# Reworking a minibinder against a glycosyltransferase-like protein

The target was a glycosyltransferase subfamily 4-like N-terminal domain-containing protein from the Patescibacteria group, possibly just one domain of it.

Target sequence: MKILLLTPLYPPEISEPAPYIKKLAELLNEKNINTTIITYSLIPEKITGVKIISINKHLPLLLRLSLFTIKLFFESFKTDIIYSQNGASVELPLLIISKFTRKPYIIRKGDALAYEKASQNRYIKNIQRLTFGNAYKIIKETPLKKPELTPFKEVSLEDHSRYKNSWENHSGMLIETFKNAK

Starting minibinder, 74 residues: DDDDDDEEFDKAFDELVNTENFKELKKFAEELKELYKKGNEENAEILYSKTIKIFMKLFKELEKFFKVNSDFDQ

Co-folded model of the target and the binder:
Amino acid sequence: MKILLLTPLYPPEISEPAPYIKKLAELLNEKNINTTIITYSLIPEKITGVKIISINKHLPLLLRLSLFTIKLFFESFKTDIIYSQNGASVELPLLIISKFTRKPYIIRKGDALAYEKASQNRYIKNIQRLTFGNAYKIIKETPLKKPELTPFKEVSLEDHSRYKNSWENHSGMLIETFKNAK
Amino acid sequence: DDDDDDEEFDKAFDELVNTENFKELKKFAEELKELYKKGNEENAEILYSKTIKIFMKLFKELEKFFKVNSDFDQ
Repeated sequence: MKILLLTPLYPPEISEPAPYIKKLAELLNEKNINTTIITYSLIPEKITGVKIISINKHLPLLLRLSLFTIKLFFESFKTDIIYSQNGASVELPLLIISKFTRKPYIIRKGDALAYEKASQNRYIKNIQRLTFGNAYKIIKETPLKKPELTPFKEVSLEDHSRYKNSWENHSGMLIETFKNAK
Repeated sequence: DDDDDDEEFDKAFDELVNTENFKELKKFAEELKELYKKGNEENAEILYSKTIKIFMKLFKELEKFFKVNSDFDQ
């Protein structure tokens, strides 16, 4: 099974969509699931065995959207399932590609600020409406964050176990969803 | 009215999908599908250079019906 991940943000960027998608890609790769990422992150953190395609976010808007769409166009024919973060910069390319292929795609609604911002722009709102409306599924779940050490507080074995279990459950649900989308 | 905006957008997007640039990309999509099915990545990469020019023209057409703003920076 070959999975294509689309994300505007990817480490070293720190906002929630970025660490989420990298952790997911690591888990999929550990399960020997062929995984490719397309992102606007300039110097994306590497994952051994995962292909990462970076589009320069400093390029002019139309050029960076065009290049993302071109990479998505070619990669989509090499993959079984597309799993995309929300955001206009990936939703518009995905909407365009959906006119050339019947490849199923799933959207993770993980960026609440981007989602709220779409309601403020009629073009972004309509792109979101059409892209979400044609998705196989919308995913809203977020697994637990990695437990943090704070001054004078240790991470318990129970905290680490809950974190690990949340990711096992989330990735298991996603893999089953990917199989059913075919 | 929001419903009028949706209809205006859908009409503009439908016009984009019916352009010659979009039709040529649809032809390339069918060729690419067959090339990857056969494992012919070399010829698929040749198509890459041809698609760049067409995608640039497509997004230039998109600029005409977008009131472009910075909200795409997400």

The site was mostly helical. It included a broad hydrophobic surface, formed by target residues such as Leu65, Ile70, Phe73, Phe74, Ile96 and Phe100, and a positively charged stretch carrying Arg122, Lys125 and Arg129. The binder met it with three helices and a C-terminal loop.

Every structure and binding outcome here was computed, not measured in an experiment. Each trial made one replacement in the working design, meaning the best design up to that point, and only predicted improvements were carried forward.

## Trial 1: Phe59 to His

Phe59, in the binder's third helix, lay against the target's Leu65, Ser66, Thr69, Leu92 and Ile96. Swapping in histidine was predicted to leave a far weaker binder.

His59 hydrogen-bonded to target Ser66 and touched Leu62 and Leu63, but gave up the phenylalanine's other partners. The binder's Ile52 and Met56 also lost contacts. A hydrogen bond was probably poor compensation for removing a nonpolar ring from a largely greasy patch.

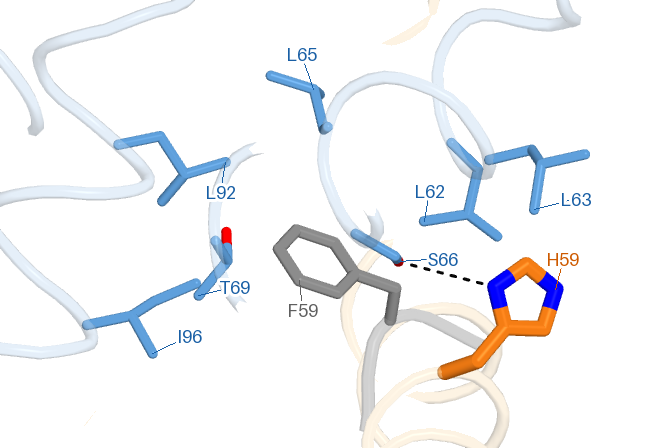
Phe59 to His, with the old side chain gray, the new one orange, and target residues including Leu62, Ser66 and Ile96 blue. Here and below, any dashes link polar atoms that lie close in one sampled model; some don't hold up in repeat predictions, and the text doesn't count them.

## Trial 2: Phe9 to Glu

In the first helix, Phe9 rested on the target's Tyr123, Asn126, Ile127 and Leu130. Here is what glutamate did to this binder: it lowered the predicted affinity.

Glu9 formed a salt bridge with target Arg122 and a hydrogen bond with Asn126, while the ring's hydrophobic contacts vanished. Even among positive charges, covering the nonpolar side chains seemed to be worth more than another ion pair.

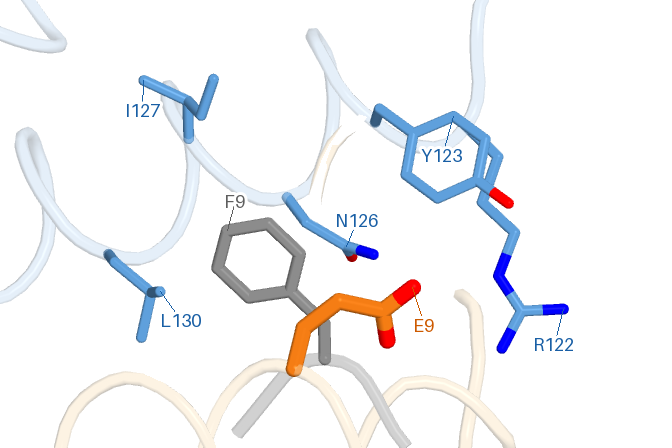
Phe9 to Glu beside the target's Arg122, Tyr123, Asn126, Ile127 and Leu130.

## Trial 3: Glu63 to Ala

Glu63, in the third helix, only grazed the target's Leu62. With alanine in place, modelled binding was about the same as for the working design.

Ala63 settled against that leucine, but a methyl group buries little surface, perhaps too little to matter. Glu63 stayed.

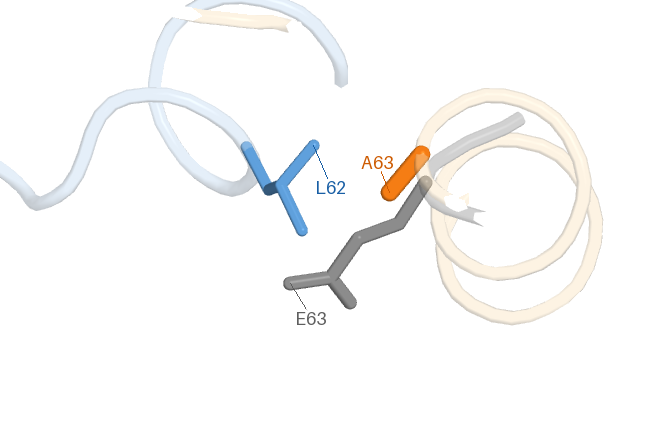
Glu63 to Ala next to the target's Leu62.

## Trial 4: Phe13 to Trp

Phe13, in the first helix, contacted the target's Leu95 and Lys99. In the modelled complex, tryptophan was an affinity-neutral replacement.

Trp13 kept those partners and reached target Ile96 as well. There was apparently room for a larger aromatic ring but little reward for it, and the phenylalanine remained.

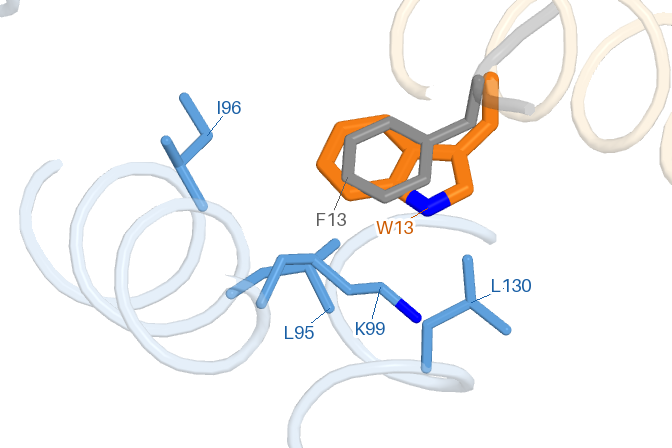
Phe13 to Trp among the target's Leu95, Ile96, Lys99 and Leu130.

## Trial 5: Glu8 to Asp

Glu8, also in the first helix, made a salt bridge with the target's Arg122. Aspartate left the binder's predicted hold on the target as it was.

Shorter by one methylene group, Asp8 had no lasting contact with the target. The bridge therefore looked dispensable, possibly because the binder's Asp5 also paired with that arginine.

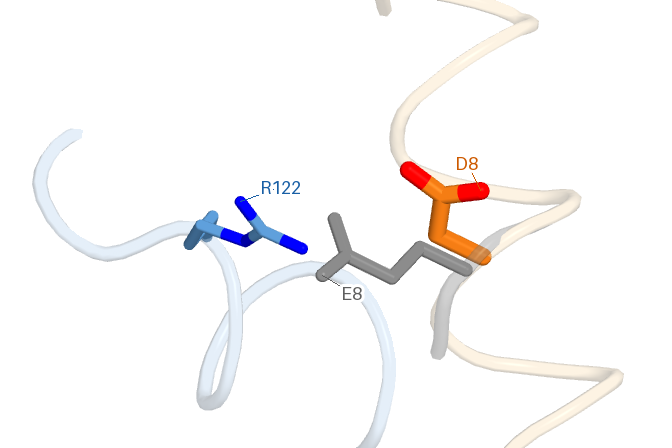
Glu8 to Asp near the target's Arg122.

## Trial 6: Asp10 to Glu

On the same helix, Asp10 formed a salt bridge with the target's Arg129. With glutamate included, the binder was expected to track the working design closely.

Glu10 preserved the bridge and touched target Leu130. Elsewhere, the binder's Phe13, Thr51 and Ile52 gained contacts, while its Asp2 parted from target Lys125 and its Phe9 and Phe66 left target Tyr123. The gains and losses may have cancelled out.

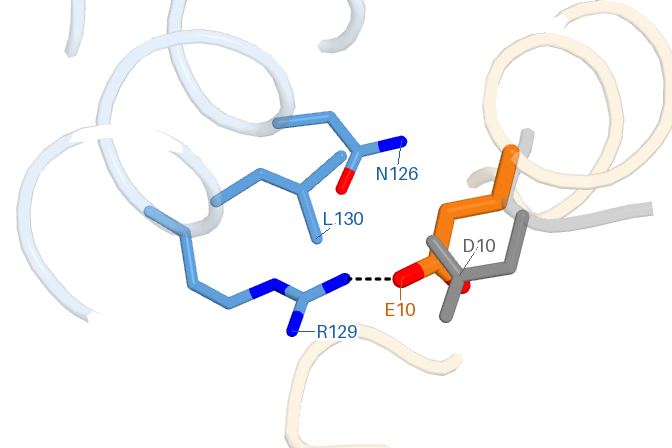
Asp10 to Glu with the target's Asn126, Arg129 and Leu130.

## Trial 7: Tyr48 to Trp

Tyr48, in the third helix, lay across the target's Ile70, Lys71 and Phe74 and hydrogen-bonded to the lysine. Swapping in tryptophan gave what was predicted to be a weaker binder.

Trp48 retained only target Phe74, and the binder's Thr51 lost its contact with that same ring. The bulkier indole, lacking tyrosine's hydroxyl, likely fitted this spot less well.

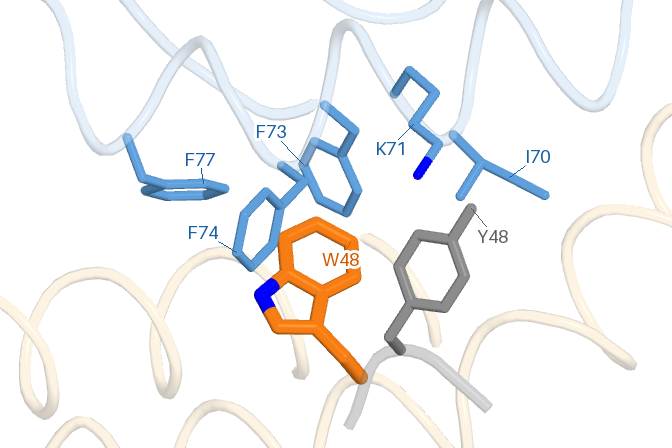
Tyr48 to Trp with target residues including Ile70, Lys71 and Phe74.

## Trial 8: Asp71 to His

Asp71, in the C-terminal loop, made only glancing contact with the target's Lys117, Asn121 and Ile124. Here is what histidine did: it kept the computed affinity essentially unchanged.

His71 hydrogen-bonded to target Asn121 and leaned on both it and Ile124. The added contacts did not explain the flat result, and the replacement was not kept.

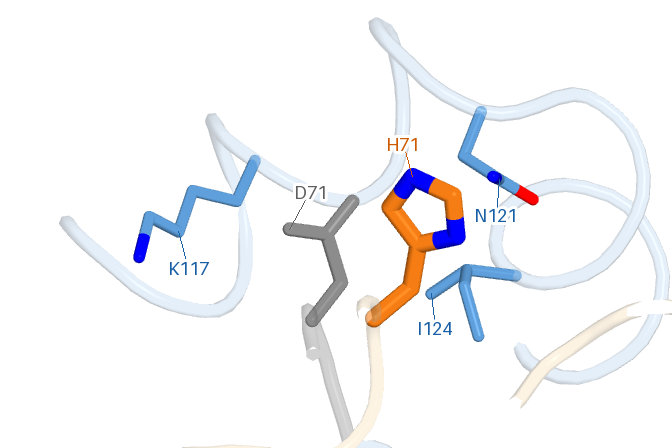
Asp71 to His beside the target's Lys117, Asn121 and Ile124.

## Trial 9: Lys67 to Ile

Earlier in the loop, Lys67 brushed the target's Tyr123. With isoleucine in place, predicted binding roughly matched that of the working design.

Ile67 touched the tyrosine just as lightly. A hydrophobic side chain generally helps when it becomes buried, and this one presumably did not.

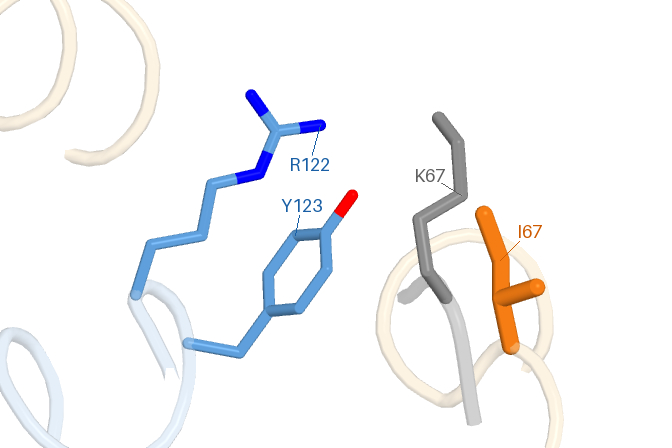
Lys67 to Ile near the target's Arg122 and Tyr123.

## Trial 10: Ala29 to Met

Ala29, in the second helix, sat against the target's Phe73, Phe77 and Phe100. For the modelled complex, methionine was an affinity-reducing replacement.

Met29 reached target Ile70 and kept Phe73, but lost Phe77 and Phe100. Among other shifts, the binder's Leu32 came away from target Phe73 and Phe77. Alanine's small size probably let the helix sit close to these rings, where the longer side chain forced a rearrangement.

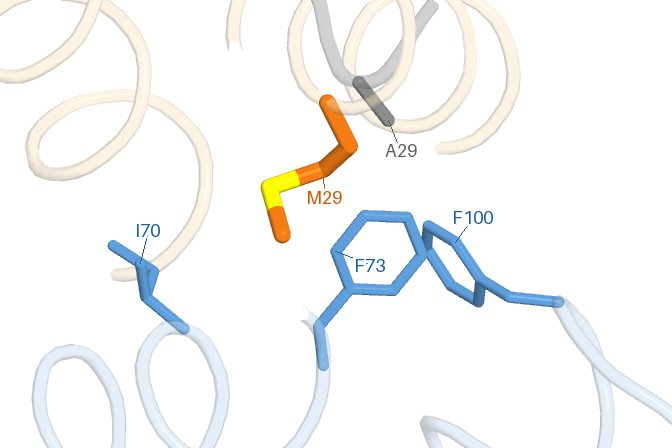
Ala29 to Met with the target's Ile70, Phe73 and Phe100, the old binder superimposed on the new pose.

## Trial 11: Thr51 to Ile

Thr51, in the third helix, touched the target's Phe74. Isoleucine left the predicted hold on the target tighter, and this variant replaced the starting sequence as the working design.

Ile51 contacted both Phe73 and Phe74 on the target, although the binder's Tyr48 lost touch with target Ile70. Isoleucine branches like threonine but carries an ethyl group in place of the hydroxyl, which likely suited these aromatic neighbors better.

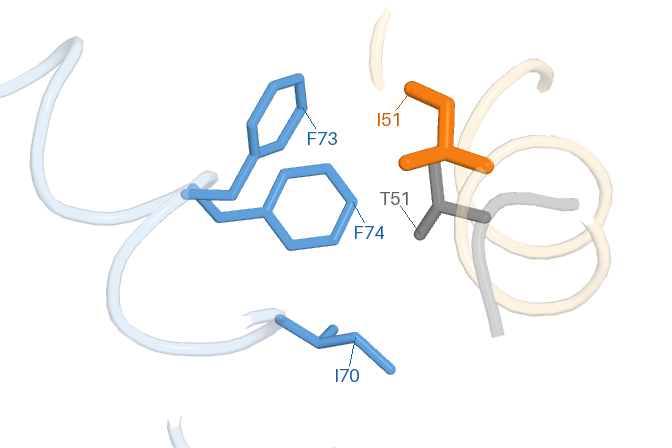
Thr51 to Ile facing the target's Ile70, Phe73 and Phe74.

## Trial 12: Ile51 to His

The newly installed Ile51, resting on the target's Phe73 and Phe74, was next changed to histidine. As long as histidine was included, the binder was expected to underperform the working design by a wide margin.

His51 found no stable partner on the target. New contacts appeared elsewhere, including the binder's Tyr36 and Glu45 against target Phe74, while its Leu62 lost target Leu92. Taken with threonine, the result suggested that this position favored a compact nonpolar side chain, tolerated a small polar one and accommodated a polar ring poorly. Ile51 stayed.

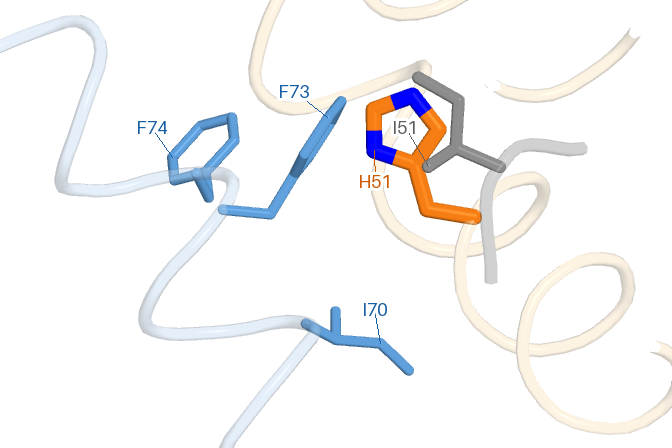
Ile51 to His with the target's Ile70, Phe73 and Phe74.

## Trial 13: Phe59 to Ser

In the working design, Phe59 now touched the target's Leu62, Leu65, Ser66, Thr69 and Ile96. Swapping in serine was predicted to weaken binding.

Ser59 scarcely reached target Ser66, and the binder's own Leu62 lost contact with target Leu92. Like histidine, serine probably failed to supply the nonpolar bulk that suited this patch. The contacts did not show why its penalty was milder.

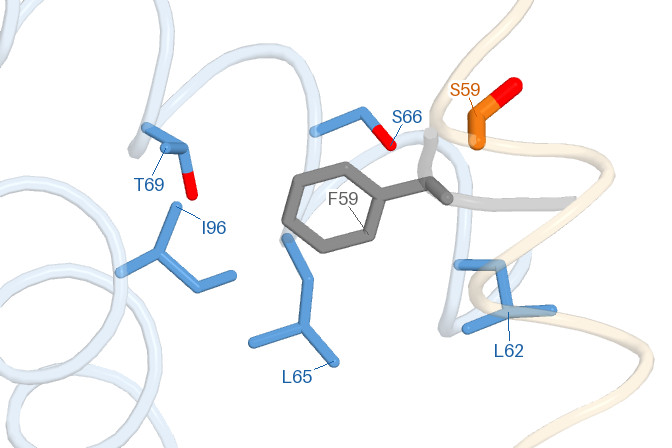
Phe59 to Ser among the target's Leu62, Leu65, Ser66, Thr69 and Ile96.

## Trial 14: Gln74 to Asn

Gln74, the binder's last residue, had touched the target's Ser89 and Ala114 at the start, but had no consistent partner in the working design. Here is what asparagine did: it raised the predicted affinity, and it joined Ile51 in the working design.

Asn74 nestled against target Pro8 and hydrogen-bonded to Ser89. Carrying the same amide on a shorter stalk may have helped the end of the chain settle into place.

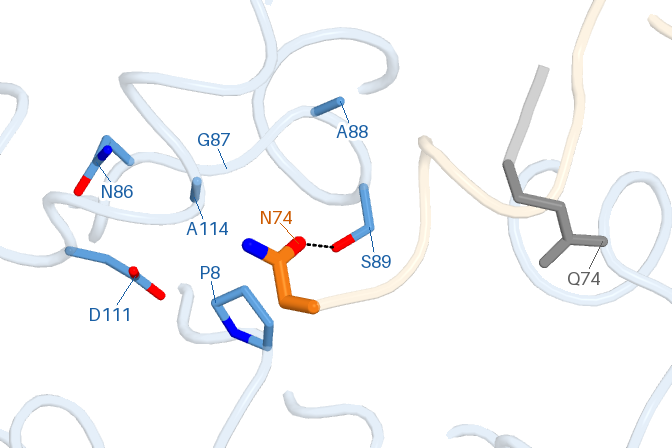
Gln74 to Asn with target residues including Pro8, Ser89 and Ala114, the old binder superimposed on the new pose.

## Trial 15: Phe13 to Trp

Phe13 still lay against the target's Leu95 and Lys99 when this replacement was repeated alongside Ile51 and Asn74. With tryptophan in place, computed binding was about the same as for the working design.

Trp13 added target Ile96 and Leu130 to its partners, while the binder's Ala29 lost target Phe77. Again the extra ring surface appeared to bring no net benefit, so Phe13 remained.

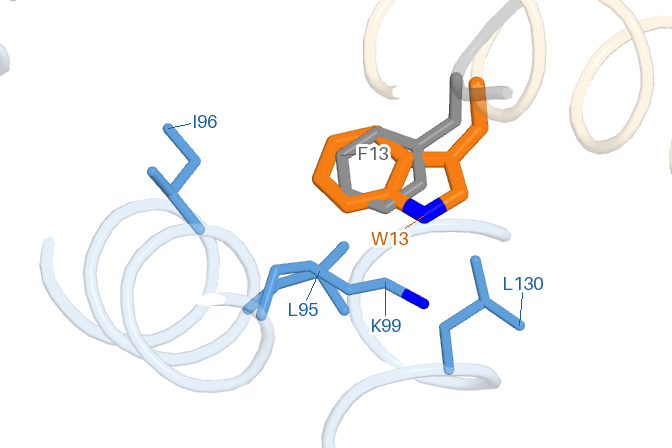
Phe13 to Trp beside the target's Leu95, Ile96, Lys99 and Leu130.

## Trial 16: Phe59 to His

Histidine was also tried again at Phe59, whose ring lay among the target's Leu62, Leu65, Ser66, Thr69 and Ile96. In the modelled complex, it was a sharply affinity-reducing replacement.

As before, His59 touched target Leu62 and Leu63 and hydrogen-bonded to Ser66, abandoning Leu65, Thr69 and Ile96. The binder's Phe22 and Leu62 picked up target Ile96, but its Ala29, Leu32 and Phe55 lost aromatic contacts. The repeat supported the inference that a polar ring could not stand in for phenylalanine here.

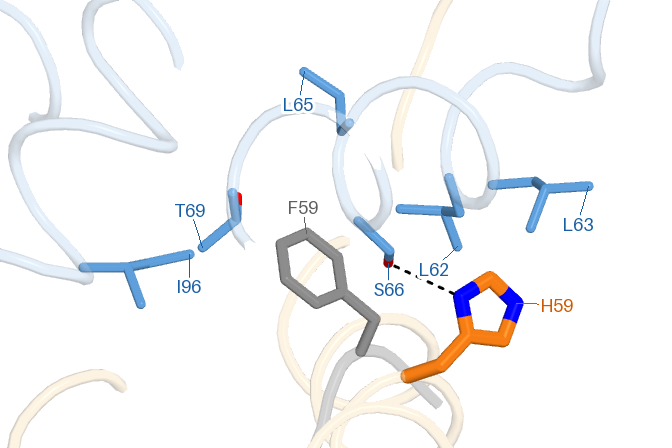
Phe59 to His with target residues including Leu62, Leu63, Ser66 and Ile96.

## Trial 17: Asp6 to Glu

Asp6, in the first helix, lay alongside the target's Arg129 and formed a salt bridge with it. Glutamate left the predicted hold on the target much as it was.

Glu6 made the same interactions, probably because the flexible arginine could meet an acid of either length. Asp6 stayed.

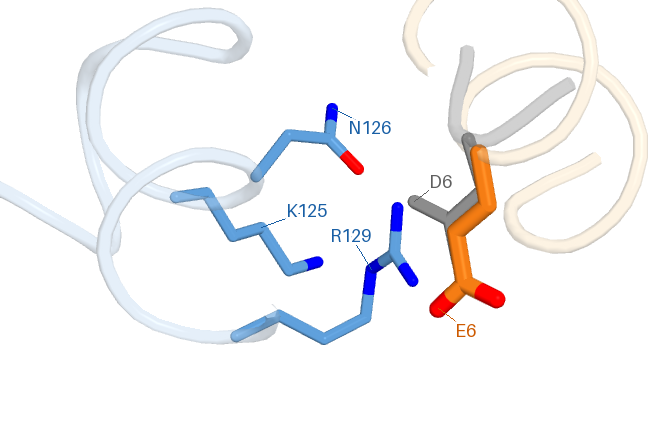
Asp6 to Glu near the target's Lys125, Asn126 and Arg129.

## The final design

The best design overall carried Thr51 to Ile and Gln74 to Asn. It was predicted to bind better than the starting design, with a confidently modelled interface.

Final sequence: DDDDDDEEFDKAFDELVNTENFKELKKFAEELKELYKKGNEENAEILYSKIIKIFMKLFKELEKFFKVNSDFDN

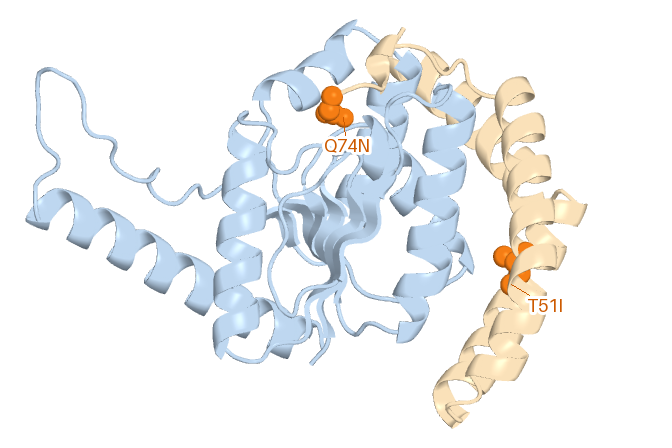
The whole final complex, with the target pale blue, the binder pale orange, and the changed side chains Ile51 and Asn74 as orange spheres.

## What this target wants from a binder

The predictions favored well-fitted hydrophobic side chains above all. On the binder, that meant phenylalanine at 59 against target Leu65, Thr69 and Ile96, and phenylalanine at 9 against target Tyr123, Ile127 and Leu130. Around the target's Phe73 and Phe74, they favored a branched nonpolar isoleucine at binder position 51, tyrosine at 48 and a small alanine at 29. At the binder's tip, they preferred the short amide of Asn74, within hydrogen-bonding reach of target Ser89.

The binder's acids at 6, 8 and 10 faced target arginines and each tolerated either length, while the replacements tried at 13, 63, 67 and 71 made little predicted difference. The changes to avoid, by these predictions, were polar or charged side chains in place of the binder's Phe9, Ile51 and Phe59, even when they offered a new hydrogen bond or salt bridge, and extra bulk at 29 or 48.